# Reshaping a minibinder's interface with a DUF695 protein

A surface that mixes oily and charged groups poses a chemical problem: a binder must cover the hydrophobic patches without stripping water from polar groups that it cannot partner. The site on this DUF695 domain-containing protein from Pseudomonadota is such a surface, with aliphatic and aromatic side chains lying among acids and bases on strands and helical segments.

Target sequence: MIIQKQRTWLTANTEHEGFPIYFRRPDVRVAEFESLRPKYPVLLAVKHQLSQVKDNGLPEADYNDTLAPLDAALTDSFRDETDGLVALVETFAGKRTYYVYLASTFDTDNFMSGIAARFPQESLAWKRHDDPAWRLFNGYATDFGFA

Starting minibinder: QSPEMAYKQAMSALNFALEVMGLSEEKYEEIKKEIEELYPKAKTDPEAYKKLEEIAKKLISIEFKYWKRLLLGEEDQ

Predicted complex (target, then binder):
């Protein structure tokens, strides 16, 4: 029996220019980053433009509750870390952005087409870029003091 | 964290700025000289270490903004 890796999700909140930012990320020990980076050299950024936001840019509570299936589709797809790892989820200024580090063999267009088809009411955009050194994540970690 | 880690981080971000972000060679050499002067002092002088860390953080922050623009596009254009 293969035991799937189960990670605790860490949450944090802060502000930028007076507006709230919410972060979620898996609890990844410092030593683990060295083993993860070679496996997942490709960064996928998924931008979800939130349709019902409060004046501060966070989603309305009832609307946010309806987003659980989309959130699960994006995050649970990588829970066993076979194809990648969701490294960070940011909610800020009317957007929720998922940063996923992926194996180079992962078919992002097929994956995202499937997500978009399941949630046609939600505005999704995505971009893929090589980031073998995890430079984007390091930028977030440095700016927001993740470790 | 260590002076060696701060040095590696600063040089990695500085090289990226030169090679990818279009930093001038003159500015590159200026910043590199400062890093190289601070690094041996940072091993024993906490103020030199703090300055080296501040340079690393500044360069990483500049690179971070470049990455966000690249991945998310410019929302205001």
């Amino acid at each position: 029996m293969i035991i799937q890796k189960q990670r605790t999700w860490l949450t944090a909140n802060t502000e930028h220019e007076g507006f709230p930012i919410y972060f979620r990320r898996p609890d990844v020990r410092v030593a683990e980053f060295e083993s993860l980076r070679p496996k997942y050299p490709v960064l996928l950024a998924v931008k979800h433009q939130l349709s019902q936001v409060k004046d501060n840019g966070l989603p309305e509570a009832d609307y946010n509750d309806t987003l659980a299936p989309l959130d699960a589709a994006l995050t649970d797809s990588f829970r066993d870390e076979t194809d990648g790892l969701v490294a960070l989820v940011e909610t800020f200024a009317g957007k929720r952005t998922y940063y996923v580090y992926l194996a180079s063999t992962f078919d992002t267009d097929n994956f995202m087409s499937g997500i978009a088809a399941r949630f046609p009411q939600e505005s999704l955009a995505w971009k893929r870029h090589d980031d073998p050194a995890w430079r984007l994540f390091n930028g977030y970690a440095t700016d927001f003091g993740f470790a | 964290q260590s002076p060696e880690m701060a040095y590696k981080q600063a040089m990695s971000a500085l090289n990226f700025a030169l090679e990818v972000m279009g930093l001038s060679e003159e500015k590159y050499e200026e910043i590199k000289k400062e890093i190289e002067e601070l690094y041996p002092k940072a091993k024993t002088d906490p103020e030199a270490y703090k300055k080296l860390e501040e340079i690393a953080k500044k360069l990483i922050s500049i690179e971070f903004k470049y990455w966000k623009r690249l991945l998310l596009g410019e929302e205001d254009q």

All structures here are computed, and every gain or loss in binding is a model's judgment rather than a measurement. Each variant carries substitutions in the binder and is compared with the template, the best design up to that point.

## 1. L70F and L71M

With L70F and L71M in helix 3, the variant ranks far lower than the starting design, which remains the template. Binder L70 rests against target H129 and makes a backbone hydrogen bond to target K127, while binder L71 covers the hydrophobic target residues L43, A45 and L136. The variant cannot be placed reliably, so its contacts offer no explanation.

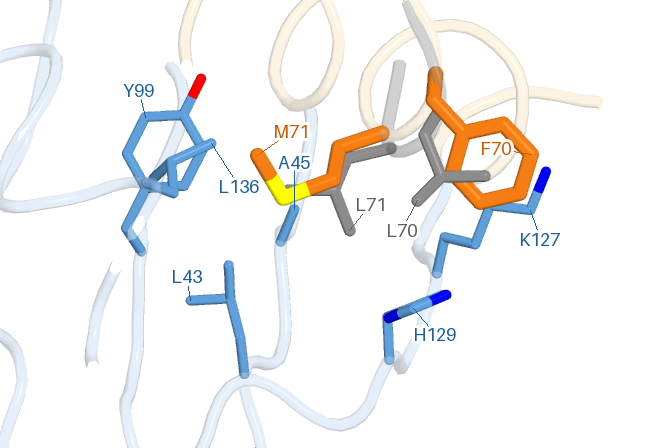
L70F and L71M laid onto the earlier pose, with old side chains gray, new ones orange and target residues, including L43, A45 and H129, blue. Each close-up shows one of several predicted models, with close polar atoms joined by dashes; a bond that most other predictions lack is treated as absent in the text.

## 2. F16E and E75W

Combining F16E in helix 1 with E75W in a loop makes binding less likely, by the model, and both are dropped. The first removes a ring lying against target R135; the second enlarges a residue that only grazes target K47. Where the new side chains settle is uncertain.

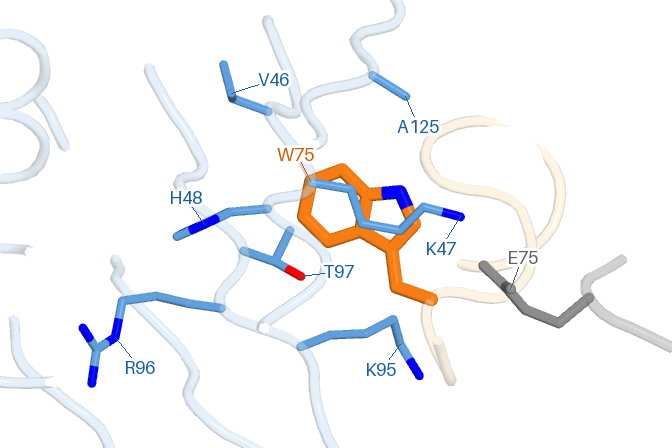
E75W laid onto the earlier pose, near target K47, K95 and T97.

## 3. I60L and L71I

The helix 3 substitutions I60L and L71I rank worse and are not kept. Binder I60 touches target T142, and binder L71 sits on the hydrophobic patch. Each substitution merely moves a branch point, suggesting that shape matters, although no dependable pose shows how.

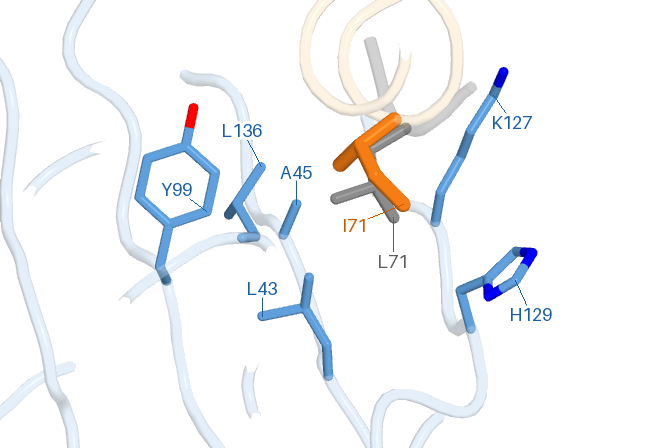
L71I beside target L43, A45 and L136.

## 4. I60R and E74D

I60R with E74D ranks better, and this variant becomes the template. Binder R60 keeps the contact with target T142 while adding hydrogen bonds to it and to the backbone of target N138. Binder L72 also gains a backbone hydrogen bond to target K47. Loop position 74 has no lasting contact before or after, so arginine's long reach and hydrogen-bond donors are a plausible explanation, though untested alone.

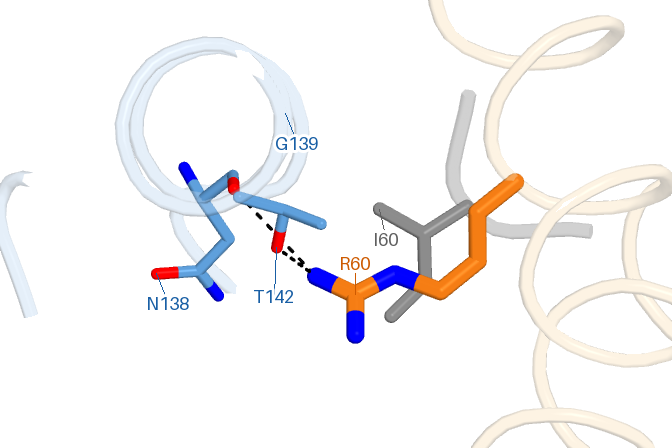
I60R with target N138, G139 and T142.

## 5. F16K and W67S

The variant carrying F16K and W67S is far less likely to bind, by the model, and the template stands. In helix 3, binder W67 spreads across target H129, D131, R135 and L136, while binder F16 also meets target R135. Losing both rings probably sacrifices considerable buried surface, but the resulting pose is too uncertain to read.

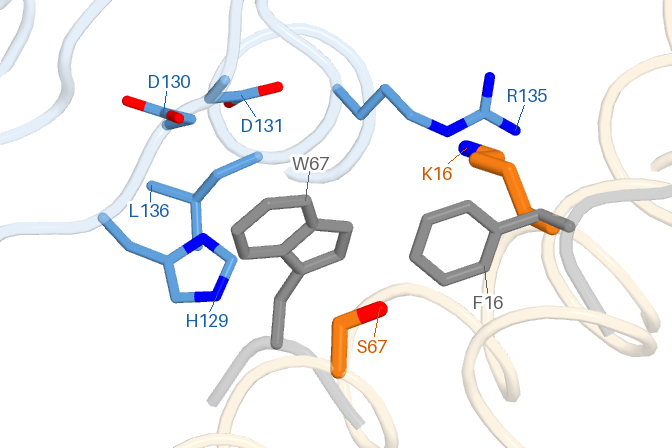
F16K and W67S laid onto the earlier pose, near target H129, R135 and L136.

## 6. E63H and L70V

Together, E63H and L70V rank higher and are carried forward. In helix 3, binder E63 forms a salt bridge with target R135; its replacement instead lies against target G139 and hydrogen-bonds to target D143. Binder V70 retains the backbone bond to target K127 but leaves target H129.

The whole pose shifts: binder K8 and Q9 reach target T142, and binder S12 lets go of target R135. The gain may reflect this rearrangement as much as either side chain.

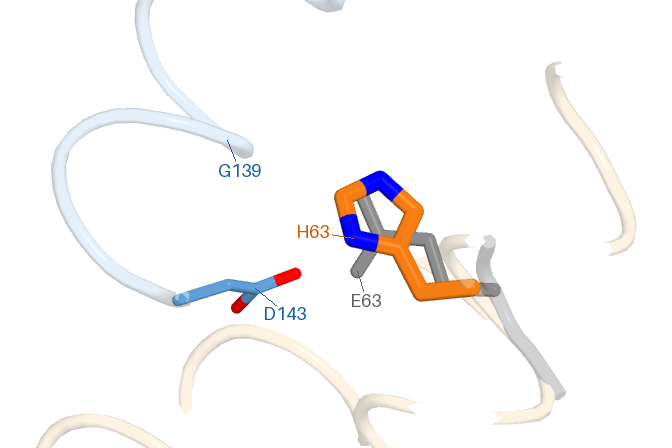
E63H near target G139 and D143, with the old binder laid onto the new pose.

## 7. H63L

On its own, H63L ranks far worse, so histidine stays. Leucine cannot hydrogen-bond to target D143 and finds no stable contact of its own. Binder R60 picks up a salt bridge to that aspartate, apparently without making up the loss. This suggests that position 63 needs a polar partner for the acid.

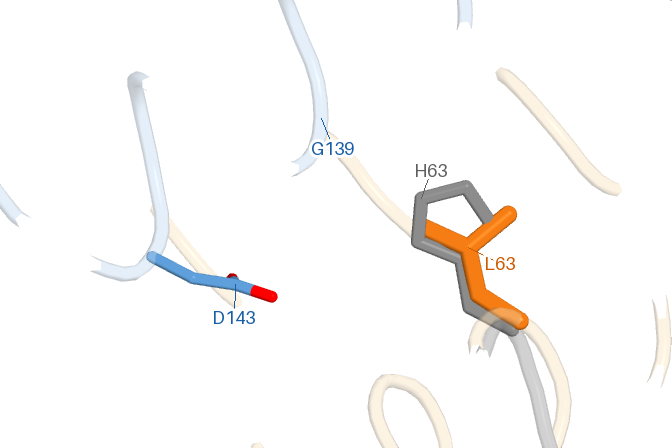
H63L beside target G139 and D143.

## 8. F16E and L72W

Pairing F16E with L72W lowers the ranking, and neither is retained. Binder E16 replaces the ring contact on target R135 with a salt bridge. In helix 3, binder W72 extends over target A45, K47 and A125 through K127, but lacks leucine's backbone bond to target K47. Binder K8 and Q9 also lose packing against target T142, so the added contacts may come at the expense of more useful ones.

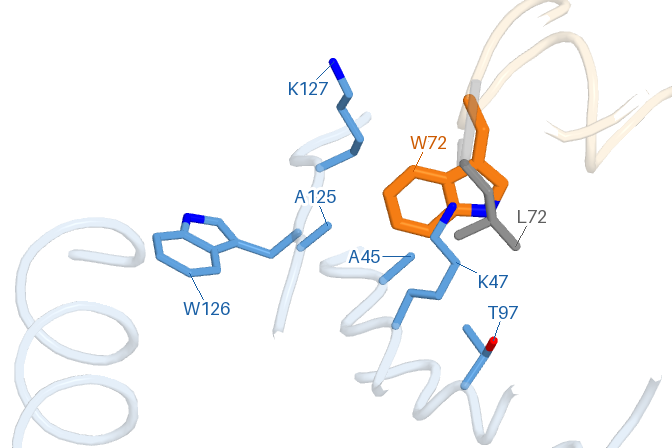
L72W among target A45, K47, W126 and K127.

## 9. K68H

K68H makes the design more likely to bind, by the model, and gives the new template. In helix 3, binder K68 has a salt bridge to target E90 and a hydrogen bond to target Y99. Histidine hydrogen-bonds to the same glutamate and sets its ring against target F92, which may better suit a spot that is both acidic and aromatic. Binder R60 also gains contacts with target E15 and F144.

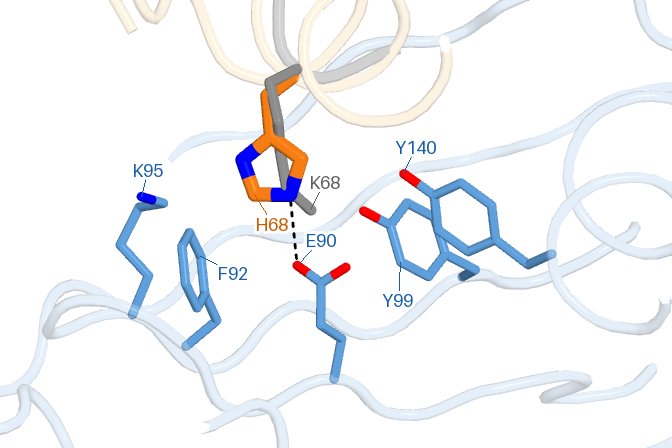
K68H with target E90, F92 and Y99.

## 10. W67Y and H68K

A far lower ranking follows W67Y and H68K, leaving the template unchanged. Binder Y67 still meets target L136 and Y140 but misses target H129 and R135, which tryptophan reaches. Binder K68 regains its salt bridge to target E90 and gives up target F92. Both the smaller ring and the reversal of K68H could contribute.

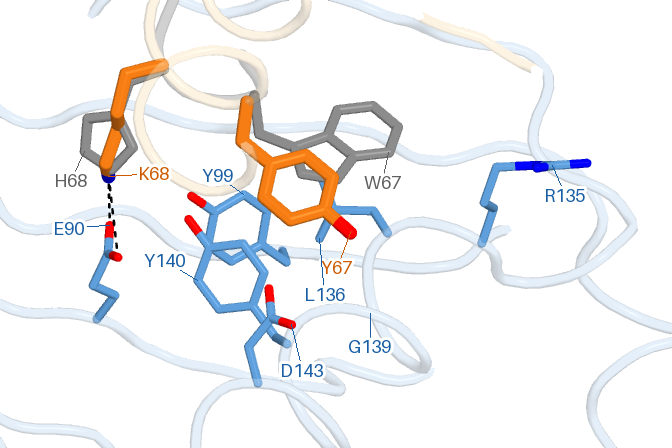
W67Y and H68K near target E90, L136 and Y140.

## 11. S12T and F16W

The helix 1 pair S12T and F16W ranks far worse and is discarded. Binder T12 sits more snugly on target T142 than serine does, and binder W16 preserves the contact with target R135. Elsewhere, binder V20, W67 and L71 lose target R135, H129 and A45, respectively. Extra bulk on one helix may disturb the seating of another.

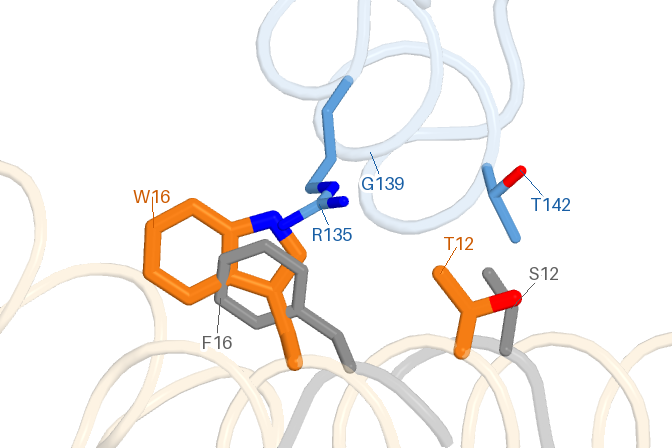
S12T and F16W beside target R135, G139 and T142.

## 12. K8I and F64I

With K8I and F64I, the variant ranks higher and takes over as template. In helix 1, binder I8 only brushes target T142, against which lysine rests. In helix 3, binder I64 keeps target H16, Y140 and F144 but gives up phenylalanine's contacts with target I21, E90 and F92. Binder R60 now engages target H16, and binder S61 meets target E17. A smaller residue at 64 may let its neighbours settle, though the two substitutions are not separated.

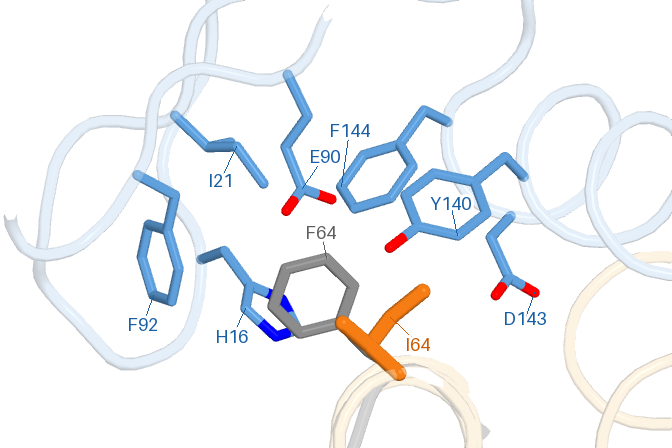
F64I among target H16, F92, Y140 and F144.

## 13. H63L

Applied to this template, H63L is again far less likely to bind, by the model, and is rejected. It removes the histidine that touches target G139 and bonds to target D143, and this time no trustworthy pose emerges. The repeat strengthens the case for that polar contact.

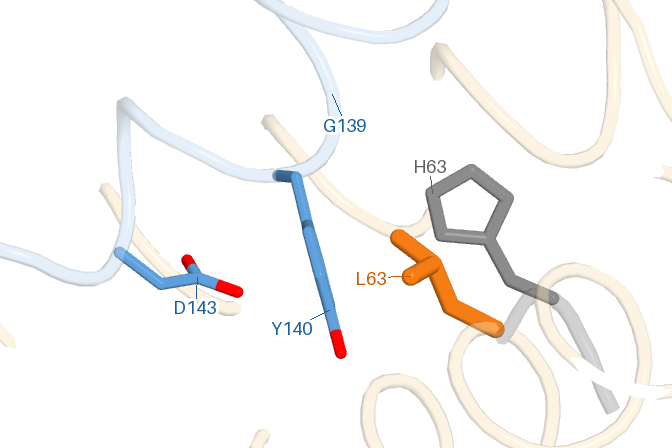
H63L near target G139, Y140 and D143.

## 14. R60K and L71M

R60K and L71M together rank far lower, so the template holds. Binder K60 still lies on target D143 and F144 but lacks arginine's hydrogen bonds to target H16 and the backbone of target E15. Binder M71 trades target Y99 for target L43 and K127. Positive charge alone may not replace arginine's broad guanidinium group, although methionine could share the blame.

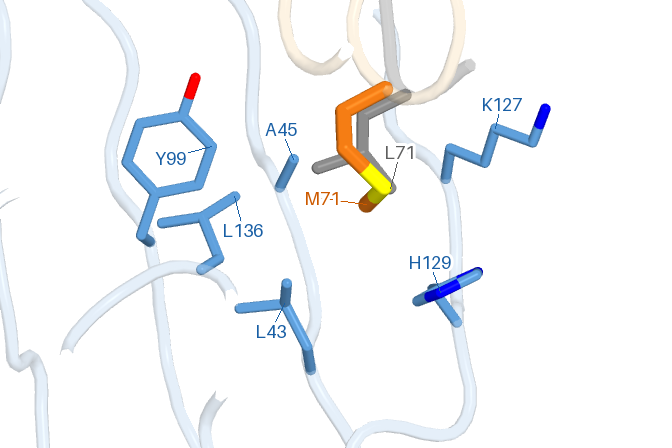
L71M with target L43, Y99, K127 and H129.

## 15. A13I and L72I

Introducing A13I and L72I gives a far worse ranking, and both are set aside. In helix 1, binder I13 presses on target D143, which alanine scarcely reaches. Binder I72 adds target A45 but loses the backbone bond to target K47. An oily group beside an acid could be costly, as could a beta-branched residue at helical position 72.

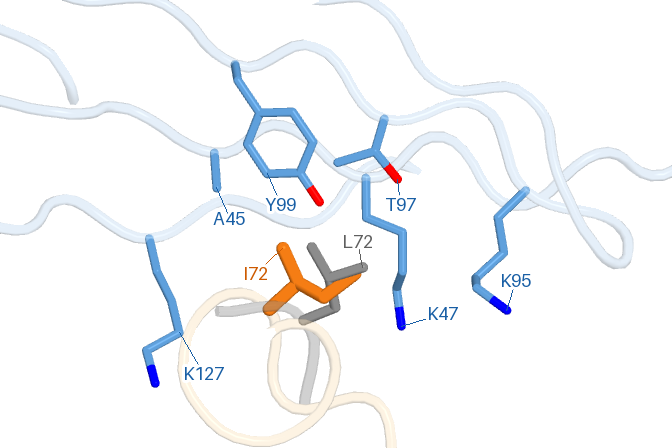
L72I beside target A45, K47 and T97.

## 16. V20K and W67M

By the model, V20K with W67M makes binding far less likely; neither is adopted. In helix 1, binder V20 leans on target R135, where lysine might be repelled. Methionine lacks the flat face that binder W67 presents to target H129, R135 and L136. Without a reliable pose, both explanations remain tentative.

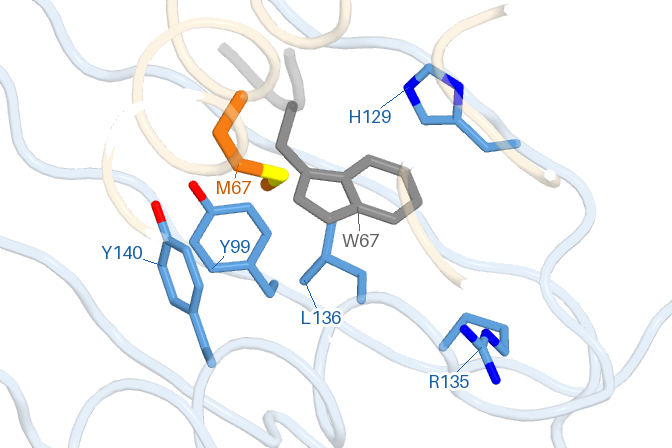
W67M near target H129, R135 and L136.

## 17. Q9R and I64E

The combination of Q9R and I64E ranks far lower and goes no further. In helix 1, binder Q9 hydrogen-bonds to the backbone of target T142 and D143, a geometry that arginine may not match. Glutamate at 64 would bring a charge among the rings of target H16, Y140 and F144. The model cannot place this variant with any certainty.

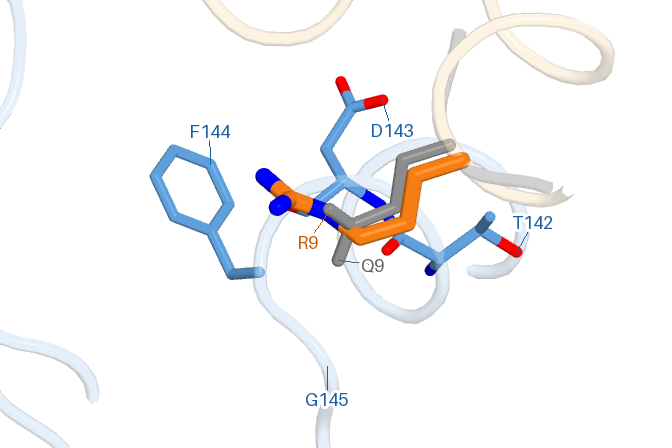
Q9R laid onto the earlier pose, beside target T142, D143 and F144.

## 18. W67Y

Alone, W67Y ranks worse, and tryptophan is retained. Tyrosine hydrogen-bonds to the backbone of target R135 and L136 and touches target Y140, but loses tryptophan's packing against target H129 and R135. Binder L72 also loses its backbone bond to target K47. The new hydrogen bonds seem insufficient to replace the larger ring's fit.

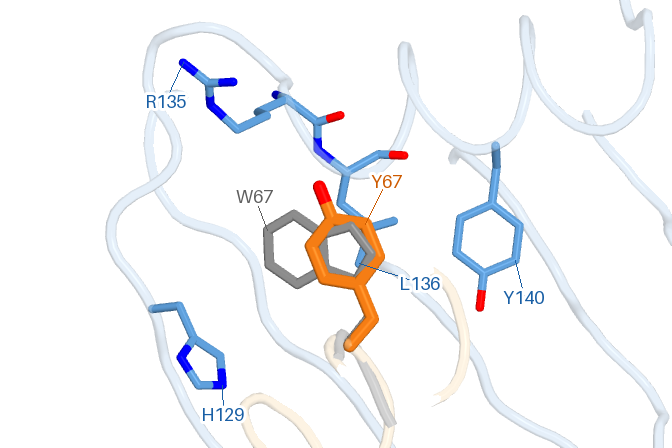
W67Y with target H129, R135, L136 and Y140.

## The final design

The best design is variant 12, which carries K8I, I60R, E63H, F64I, K68H, L70V and E74D. It ranks far higher than the starting design, and its interface is predicted with confidence.

Final sequence: QSPEMAYIQAMSALNFALEVMGLSEEKYEEIKKEIEELYPKAKTDPEAYKKLEEIAKKLRSIHIKYWHRVLLGDEDQ

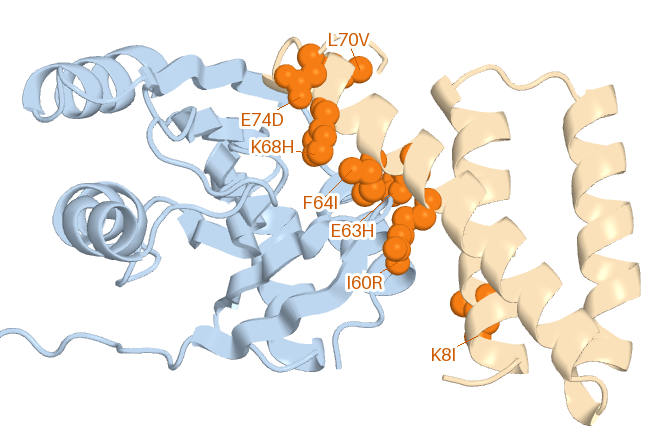
The final complex, with the target pale blue, the binder pale orange and side chains that differ from the start as orange spheres.

## What this target wants from a binder

The predictions favor an interface carried by helix 3, with side chains that combine packing and hydrogen bonding. Single substitutions give the clearest evidence: histidine at 63 facing target D143, histidine at 68 beside target E90 and F92, and tryptophan at 67 across target H129, R135 and L136.

Paired substitutions support, less directly, arginine at 60 bonding to target E15 and H16, and a compact hydrophobic residue at 64 against target Y140 and F144. They also favor valine at 70 and leucines at 71 and 72, where the binder's backbone bonds to target K127 and K47. Helix 1 assists in the model, with binder Q9 bonding to the target backbone and binder E19 and V20 meeting target R135.

The predictions disfavor leucine at 63 and smaller residues at 67. Variants that put a charge at 64, add bulk at 12, 13 or 16, or replace the leucine at 71 or 72 also rank lower, though always with a second substitution present. Neither an extra salt bridge nor a conservative swap guarantees better predicted binding, so judge each substitution by its effect on the whole interface.